The target is a DUF305 domain-containing protein from Alphaproteobacteria.

Target sequence: MRARITVLIATAFGIGLGSLSPALSEQQHQHQHHQPEPAGKSEEAKAFSGSMKAAMEKMHAGMMSVPESGNPDRDFLAQMIPHHQGAVDMAKAVLVSTKDQQIRNLAQSIITEQTYEIQLMHAMLDQSGNQPAATPETVK

Starting minibinder: MTDELREEHRRMRREHYEQLLRQAERDGEHELAREFRAALDEADRTGTPEAIFAAGRYAHRVLARQAERSRAAR

Structure prediction before any mutation:
């Protein structure tokens, strides 16, 4: 059991890594028997769910508002910025309530890393805005 | 990227990664913590994407070790 190298988590953008599908699917089945009984926890869960929904809606609106420029590199960067902001917003949402140190550490790492990537992508857009992307059509 | 944004991100990296470094040291991961600190210092010194991403990979190794230790927490 020495598989501690290169967990696939670090580079995934957005929601895919949050699921770890096989394990979470199985855990979903097991977690059904502890109903959300306490009213206080119900309010916290509603606030979290609302924050997650708001982050997803803002993310999708930002991505849908990006006009196609005809340059795939620019279109990729312009789409990925609001996508990353959504991940940052979701990580902030979980930090409001979570007491699990591993989740706190992961959420803080998401914020730190993806905020940097957002600024890097903005810088790349600023540089590419001075030059149209070359098309490979004219390659001899 | 402006100098102000670079400094803001350097501060953010240092604050979060320093906490992870201390957690790794408390967990007995001394070699990992030493390597991580070196990578973080290099990122702060150079500000290059390559150095910054290298420091981030050490942060992920710390997270992975924490998950392994939590699973074995017994």
């Amino acid at each position: 059991m020495r598989a501690r190298i290169t967990v696939l988590i670090a580079t995934a953008f957005g929601i895919g890594l949050g699921s770890l599908s096989p394990a979470l699917s199985e855990q979903q089945h097991q977690h059904q028997h502890h109903q959300p009984e306490p009213a206080g926890k119900s309010e916290e869960a509603k606030a979290f769910s609302g924050s997650m929904k708001a982050a997803m809606e803002k993310m999708h609106a930002g991505m849908m508002s990006v006009p196609e420029s005809g340059n795939p590199d620019r279109d990729f960067l312009a789409q990925m910025i609001p996508h990353h902001q959504g991940a940052v917003d979701m990580a902030k949402a979980v930090l409001v309530s979570t007491k699990d140190q591993q989740i706190r550490n992961l959420a803080q790492s998401i914020i730190t890393e993806q905020t940097y990537e957002i600024q890097l992508m903005h810088a790349m857009l600023d540089q590419s805005g001075n030059q149209p992307a070359a098309t490979p059509e004219t390659v001899k | 990227m402006t100098d102000e944004l670079r400094e803001e991100h350097r501060r953010m990296r240092r604050e979060h990664y320093e906490q992870l470094l201390r957690q790794a040291e408390r967990d007995g991961e001394h070699e990992l913590a030493r390597e991580f600190r070196a990578a973080l210092d290099e990122a702060d010194r150079t500000g290059t994407p390559e150095a910054i991403f290298a420091a981030g990979r050490y942060a992920h190794r710390v997270l992975a070790r924490q998950a392994e230790r939590s699973r074995a927490a017994r």

All structures and outcomes here are computed rather than measured, and each change in binding reflects how a structure prediction model rates that variant's interface.

## Candidate 1

Replacing R13->T in the binder's first helix is predicted to weaken binding. R13 packs against the target's T112, and the short, branched threonine may lack that reach. The variant has no reliable pose to confirm this, and the starting design remains the incumbent.

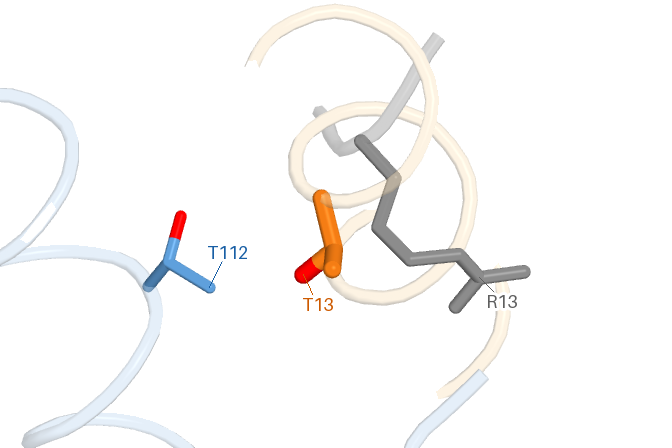
R13->T near target T112, with the old side chain gray, the new one orange and target residues blue. Each close-up shows one of several predicted models, with close polar atoms joined by dashes; the text goes by what most predictions agree on, which may be fewer bonds.

## Candidate 2

With H9->F in helix 1 and L63->A in helix 3, predicted binding is reduced. In the incumbent, H9 lies against target T115, Y116 and Q119, and L63 against target N105 and L106. Phenylalanine removes hydrogen-bonding ability and alanine removes bulk, but the model cannot place this variant confidently, and either could be responsible.

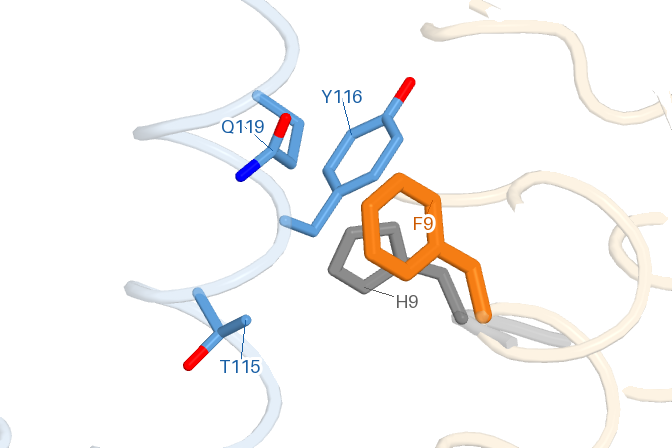
H9->F, laid onto the incumbent's pose, with target T115, Y116 and Q119.

## Candidate 3

L20->F in helix 1 is predicted to be harmful. The leucine rests on target N105, where a larger, rigid ring may fit poorly, though the variant's pose is too uncertain to tell.

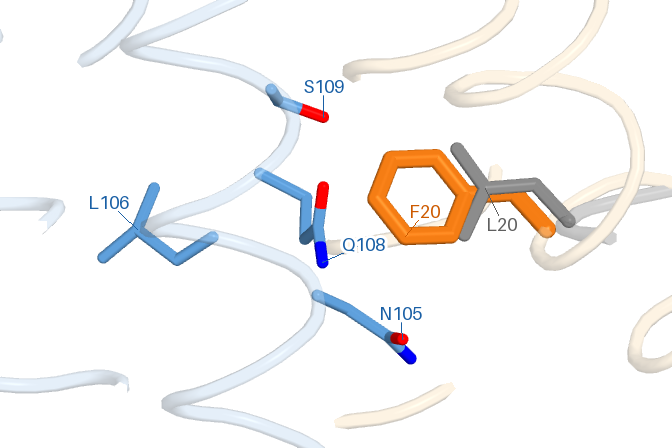
L20->F, overlaid on the incumbent's pose, with target N105, L106, Q108 and S109.

## Candidate 4

The modelled interface improves with Q23->E in helix 1. Glutamine hydrogen-bonds to target N105; glutamate keeps that bond and also reaches target Q101. A carboxylate is a good acceptor for these side-chain amides, which plausibly explains the gain. This candidate becomes the incumbent.

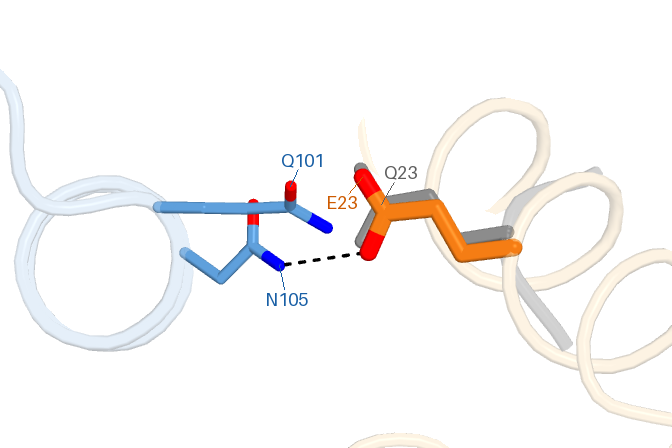
Q23->E with target Q101 and N105.

## Candidate 5

Together, L5->D in helix 1 and L63->M in helix 3 are predicted to strengthen binding. Position 5 only grazes target Q119 before and after. The flexible methionine keeps leucine's packing on target N105 and L106 and extends to S109. Meanwhile, binder H9 gives up packing on target Q119 and gains a hydrogen bond to the backbone of T112. Neither replacement can be credited alone, and both are carried forward.

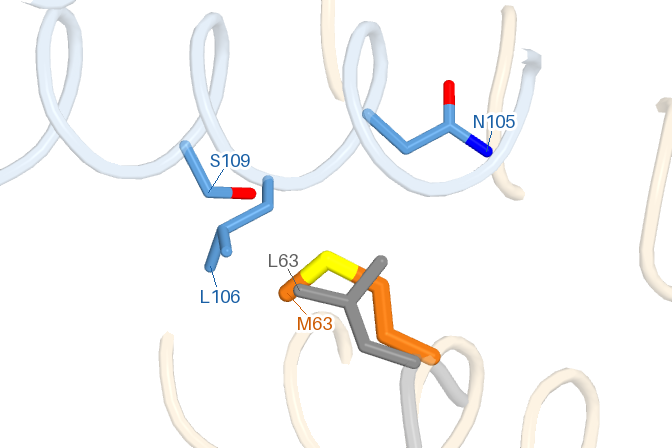
L63->M with target N105, L106 and S109.

## Candidate 6

Combining P49->V and A67->V in helix 3 greatly reduces predicted binding. Both original residues are marginal contacts, P49 with target Y116 and L120, and A67 with target Q102. Branched side chains could crowd these edges, but no dependable pose emerges to locate the problem. The incumbent stays.

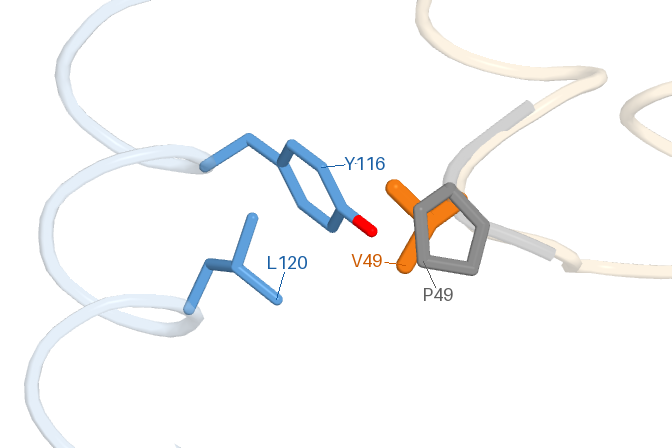
P49->V, placed on the incumbent's pose, with target Y116 and L120.

## Candidate 7

Q19->N in helix 1 is predicted to be helpful. Glutamine makes no consistent contact with the target, and the shorter asparagine only brushes its N105. So light a touch does little to explain the gain, but N19 joins the incumbent.

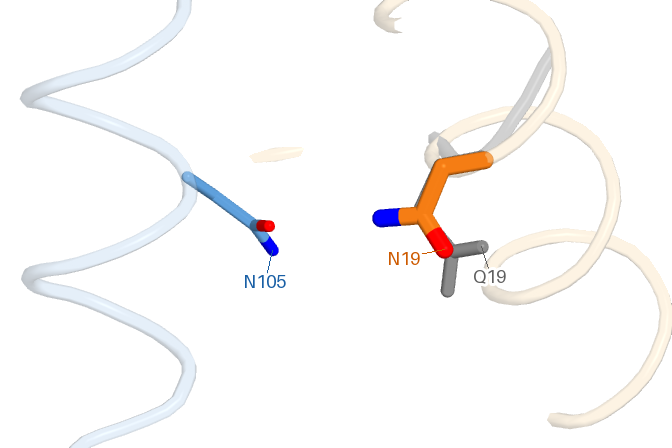
Q19->N with target N105.

## Candidate 8

Predicted binding is improved by E15->P in helix 1 together with I52->V in helix 3. Position 15 has no stable target contact in either form, and the smaller valine packs on target Y116 as isoleucine does. Elsewhere, binder M1 gains packing on target Y116 and binder H9 on T112, while binder E23 loses a salt bridge with target R104.

Proline tends to bend a helix, so the binder may be settling differently, though the replacements' contributions cannot be separated. Both are kept.

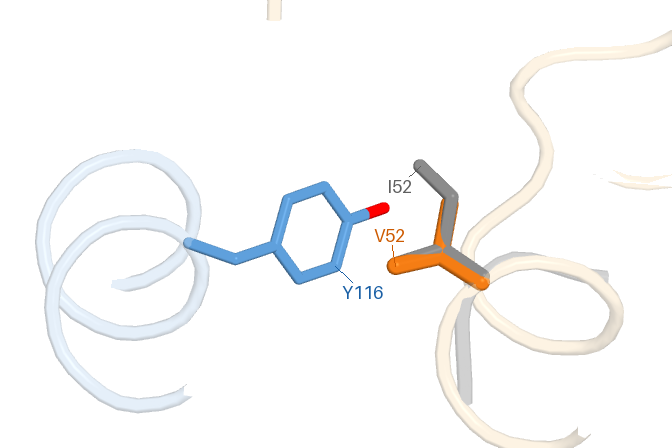
I52->V with target Y116.

## Candidate 9

With E8->V in helix 1 and V52->W in helix 3, the modelled interface deteriorates sharply. E8 just skims target Q119, whereas V52 sits against target Y116. Tryptophan may be too big for a place that accepts valine or isoleucine, but the pose is unreliable and the loss of the glutamate could also matter.

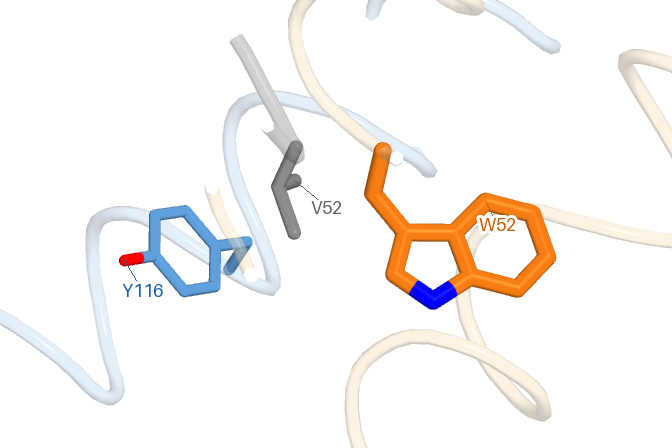
V52->W with target Y116.

## Candidate 10

The helix 1 pair H16->W and E23->R is predicted to weaken binding. Tryptophan retains histidine's packing on target N105, Q108 and S109 and adds T112, but loses the hydrogen bonds to the side chain and backbone of S109. Arginine still touches target Q101, without glutamate's bonds to Q101 and N105. Binder L20 also comes off target N105. Extra packing seems a poor exchange for these polar contacts, although either replacement could dominate.

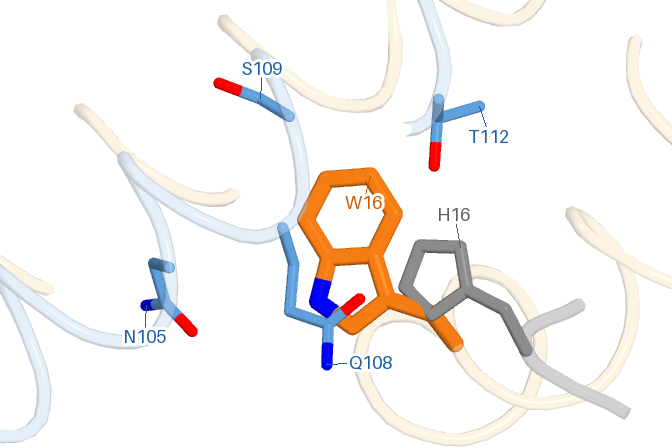
H16->W with target N105, Q108, S109 and T112.

## Candidate 11

D5->L in helix 1 with F53->L in helix 3 is predicted to be very harmful. In the incumbent, the backbone of D5 hydrogen-bonds to target Q119, which leucine merely grazes. F53 spans target Y116, E117 and L120, while leucine reaches only Y116. Binder P49 picks up target L120, and binder H9 loses its packing on target T112. Losing the broad aromatic ring is a plausible cause, but its effect is not isolated.

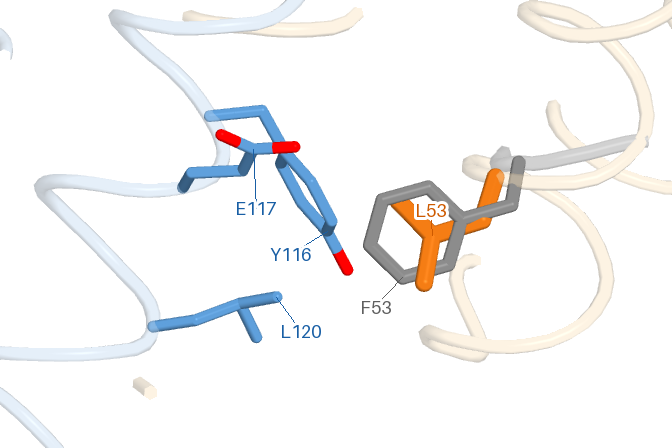
F53->L with target Y116, E117 and L120.

## Candidate 12

On its own, P49->Y reduces predicted binding. Proline packs on target Y116; tyrosine keeps that contact, adds a hydrogen bond to it through the backbone and reaches target L120. However, binder F53 loses L120, suggesting that the large ring gains its contacts at its neighbour's expense.

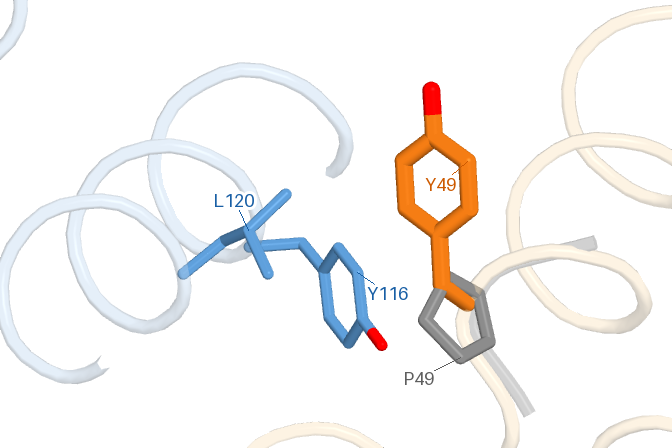
P49->Y with target Y116 and L120.

## Candidate 13

Predicted binding falls steeply with H9->E. Histidine hydrogen-bonds to the backbone of target T112 and packs on T112 and Y116. Glutamate keeps only the Y116 contact, and binder D5 also loses its bond to target Q119. The likely reason is that histidine offers both a ring and a donor for a backbone carbonyl, while a charged glutamate offers neither.

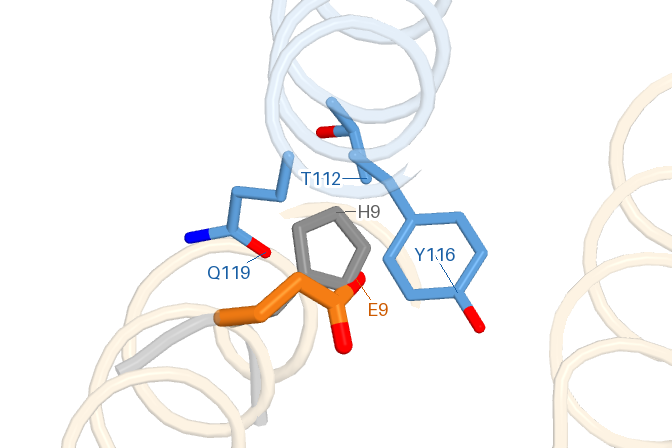
H9->E with target T112, Y116 and Q119.

## Candidate 14

R6->K in helix 1 leaves predicted binding essentially unchanged. Neither residue contacts the target consistently, and the positive charge is preserved. The incumbent keeps R6.

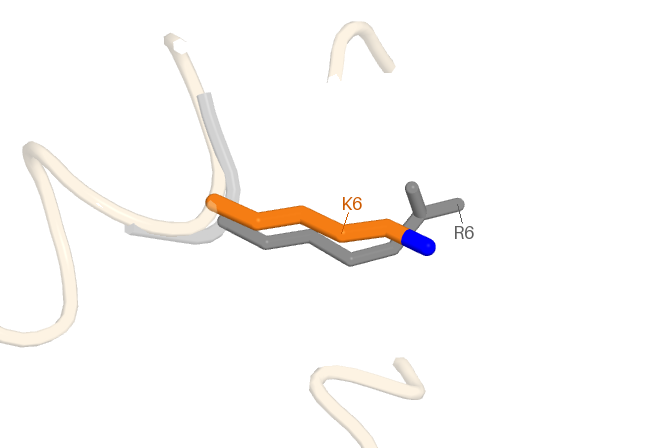
R6->K, with no target residue close enough to be drawn.

## Candidate 15

The modelled interface deteriorates when M12->I in helix 1 is paired with P49->I in helix 3. I12 keeps methionine's packing on target T115 and adds T112, while position 49 moves from target Y116 to L120. Binder H9 loses its packing on target T112, perhaps displaced by the branched I12, but the contacts do not establish which replacement is costly.

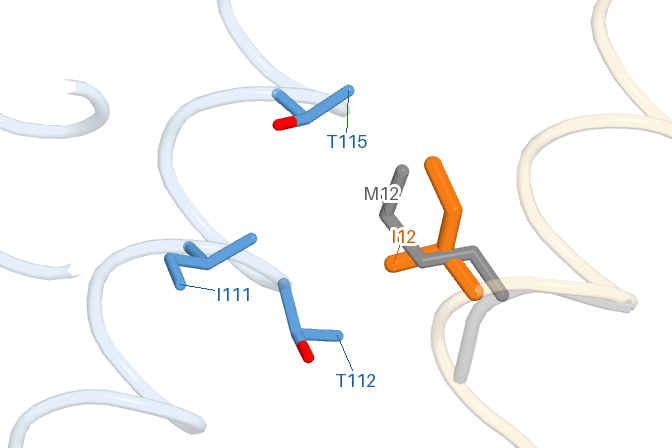
M12->I with target I111, T112 and T115.

## Candidate 16

M1->Q in the binder's N-terminal loop and E23->K in helix 1 together reduce predicted binding. Methionine packs on target Y116 and Q119; glutamine hydrogen-bonds to Y116 and packs on Y116 and L120. Lysine makes no lasting contact, giving up glutamate's bonds to target Q101 and N105. This echoes candidate 10 and suggests that position 23 needs an acceptor, though both positively charged variants come with another replacement.

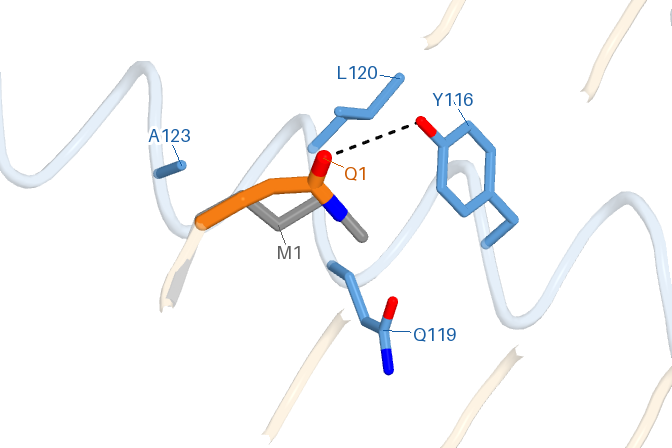
M1->Q, with the old binder laid onto the new pose, near target Y116, Q119, L120 and A123.

## Candidate 17

P49->V alone is predicted to be harmless, though it brings no clear gain and is not adopted. Valine trades proline's contact with target Y116 for L120, and binder H9 loses packing on target T112. That makes A67->V the likelier source of the large drop in candidate 6, although the incumbent has changed since. It also shows that losing this H9 packing need not be costly by itself.

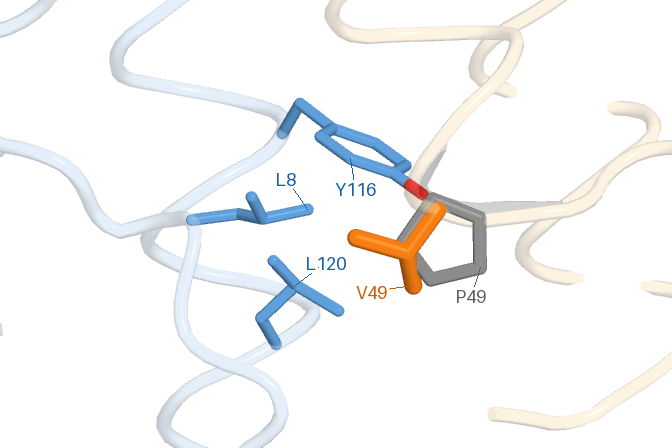
P49->V, with the old binder laid onto the new pose, near target Y116 and L120.

## The final design

The best design overall is candidate 8, carrying L5->D, E15->P, Q19->N, Q23->E, I52->V and L63->M. Its predicted binding is greatly improved over the start, and its interface is modelled with confidence.

Final sequence: MTDEDREEHRRMRRPHYENLLREAERDGEHELAREFRAALDEADRTGTPEAVFAAGRYAHRVMARQAERSRAAR

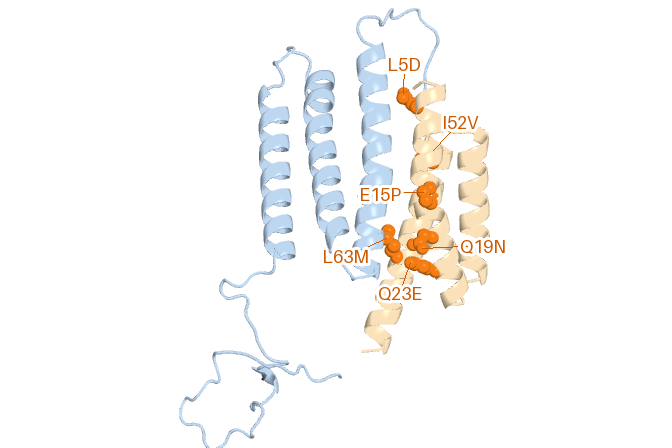
The final complex, with the target pale blue, the binder pale orange and side chains that differ from the start as orange spheres.

## What this target wants

The predictions favor a binder that lays helices 1 and 3 along the target's helical stretch from Q101 to L120. Toward Q101, they favor hydrogen bonding: binder E23 with target Q101 and N105, and H16 with target S109, backed by packing from L20 and M63. Binder Q66, S70 and H60 bond to target N105, Q102 and E113 respectively, but their importance is untested.

In the middle, the clearest preference is for histidine at binder position 9, bonding to the backbone of target T112. R13 is also preferred over threonine, although it makes no steady contact in the final model. Around target Y116 and L120, the predictions favor the aromatic F53 flanked by compact residues, proline or valine at 49 and valine at 52, with the evidence for 52 and 53 coming from paired replacements.

The single replacements argue against an acid at binder position 9 and large rings at 20 or 49. Less certainly, the pairs argue against tryptophan at 16 or 52, a positive charge at 23 and valine at 67. Added contacts do not reliably improve the modelled interface, particularly when they cost an existing hydrogen bond or a neighbour's packing.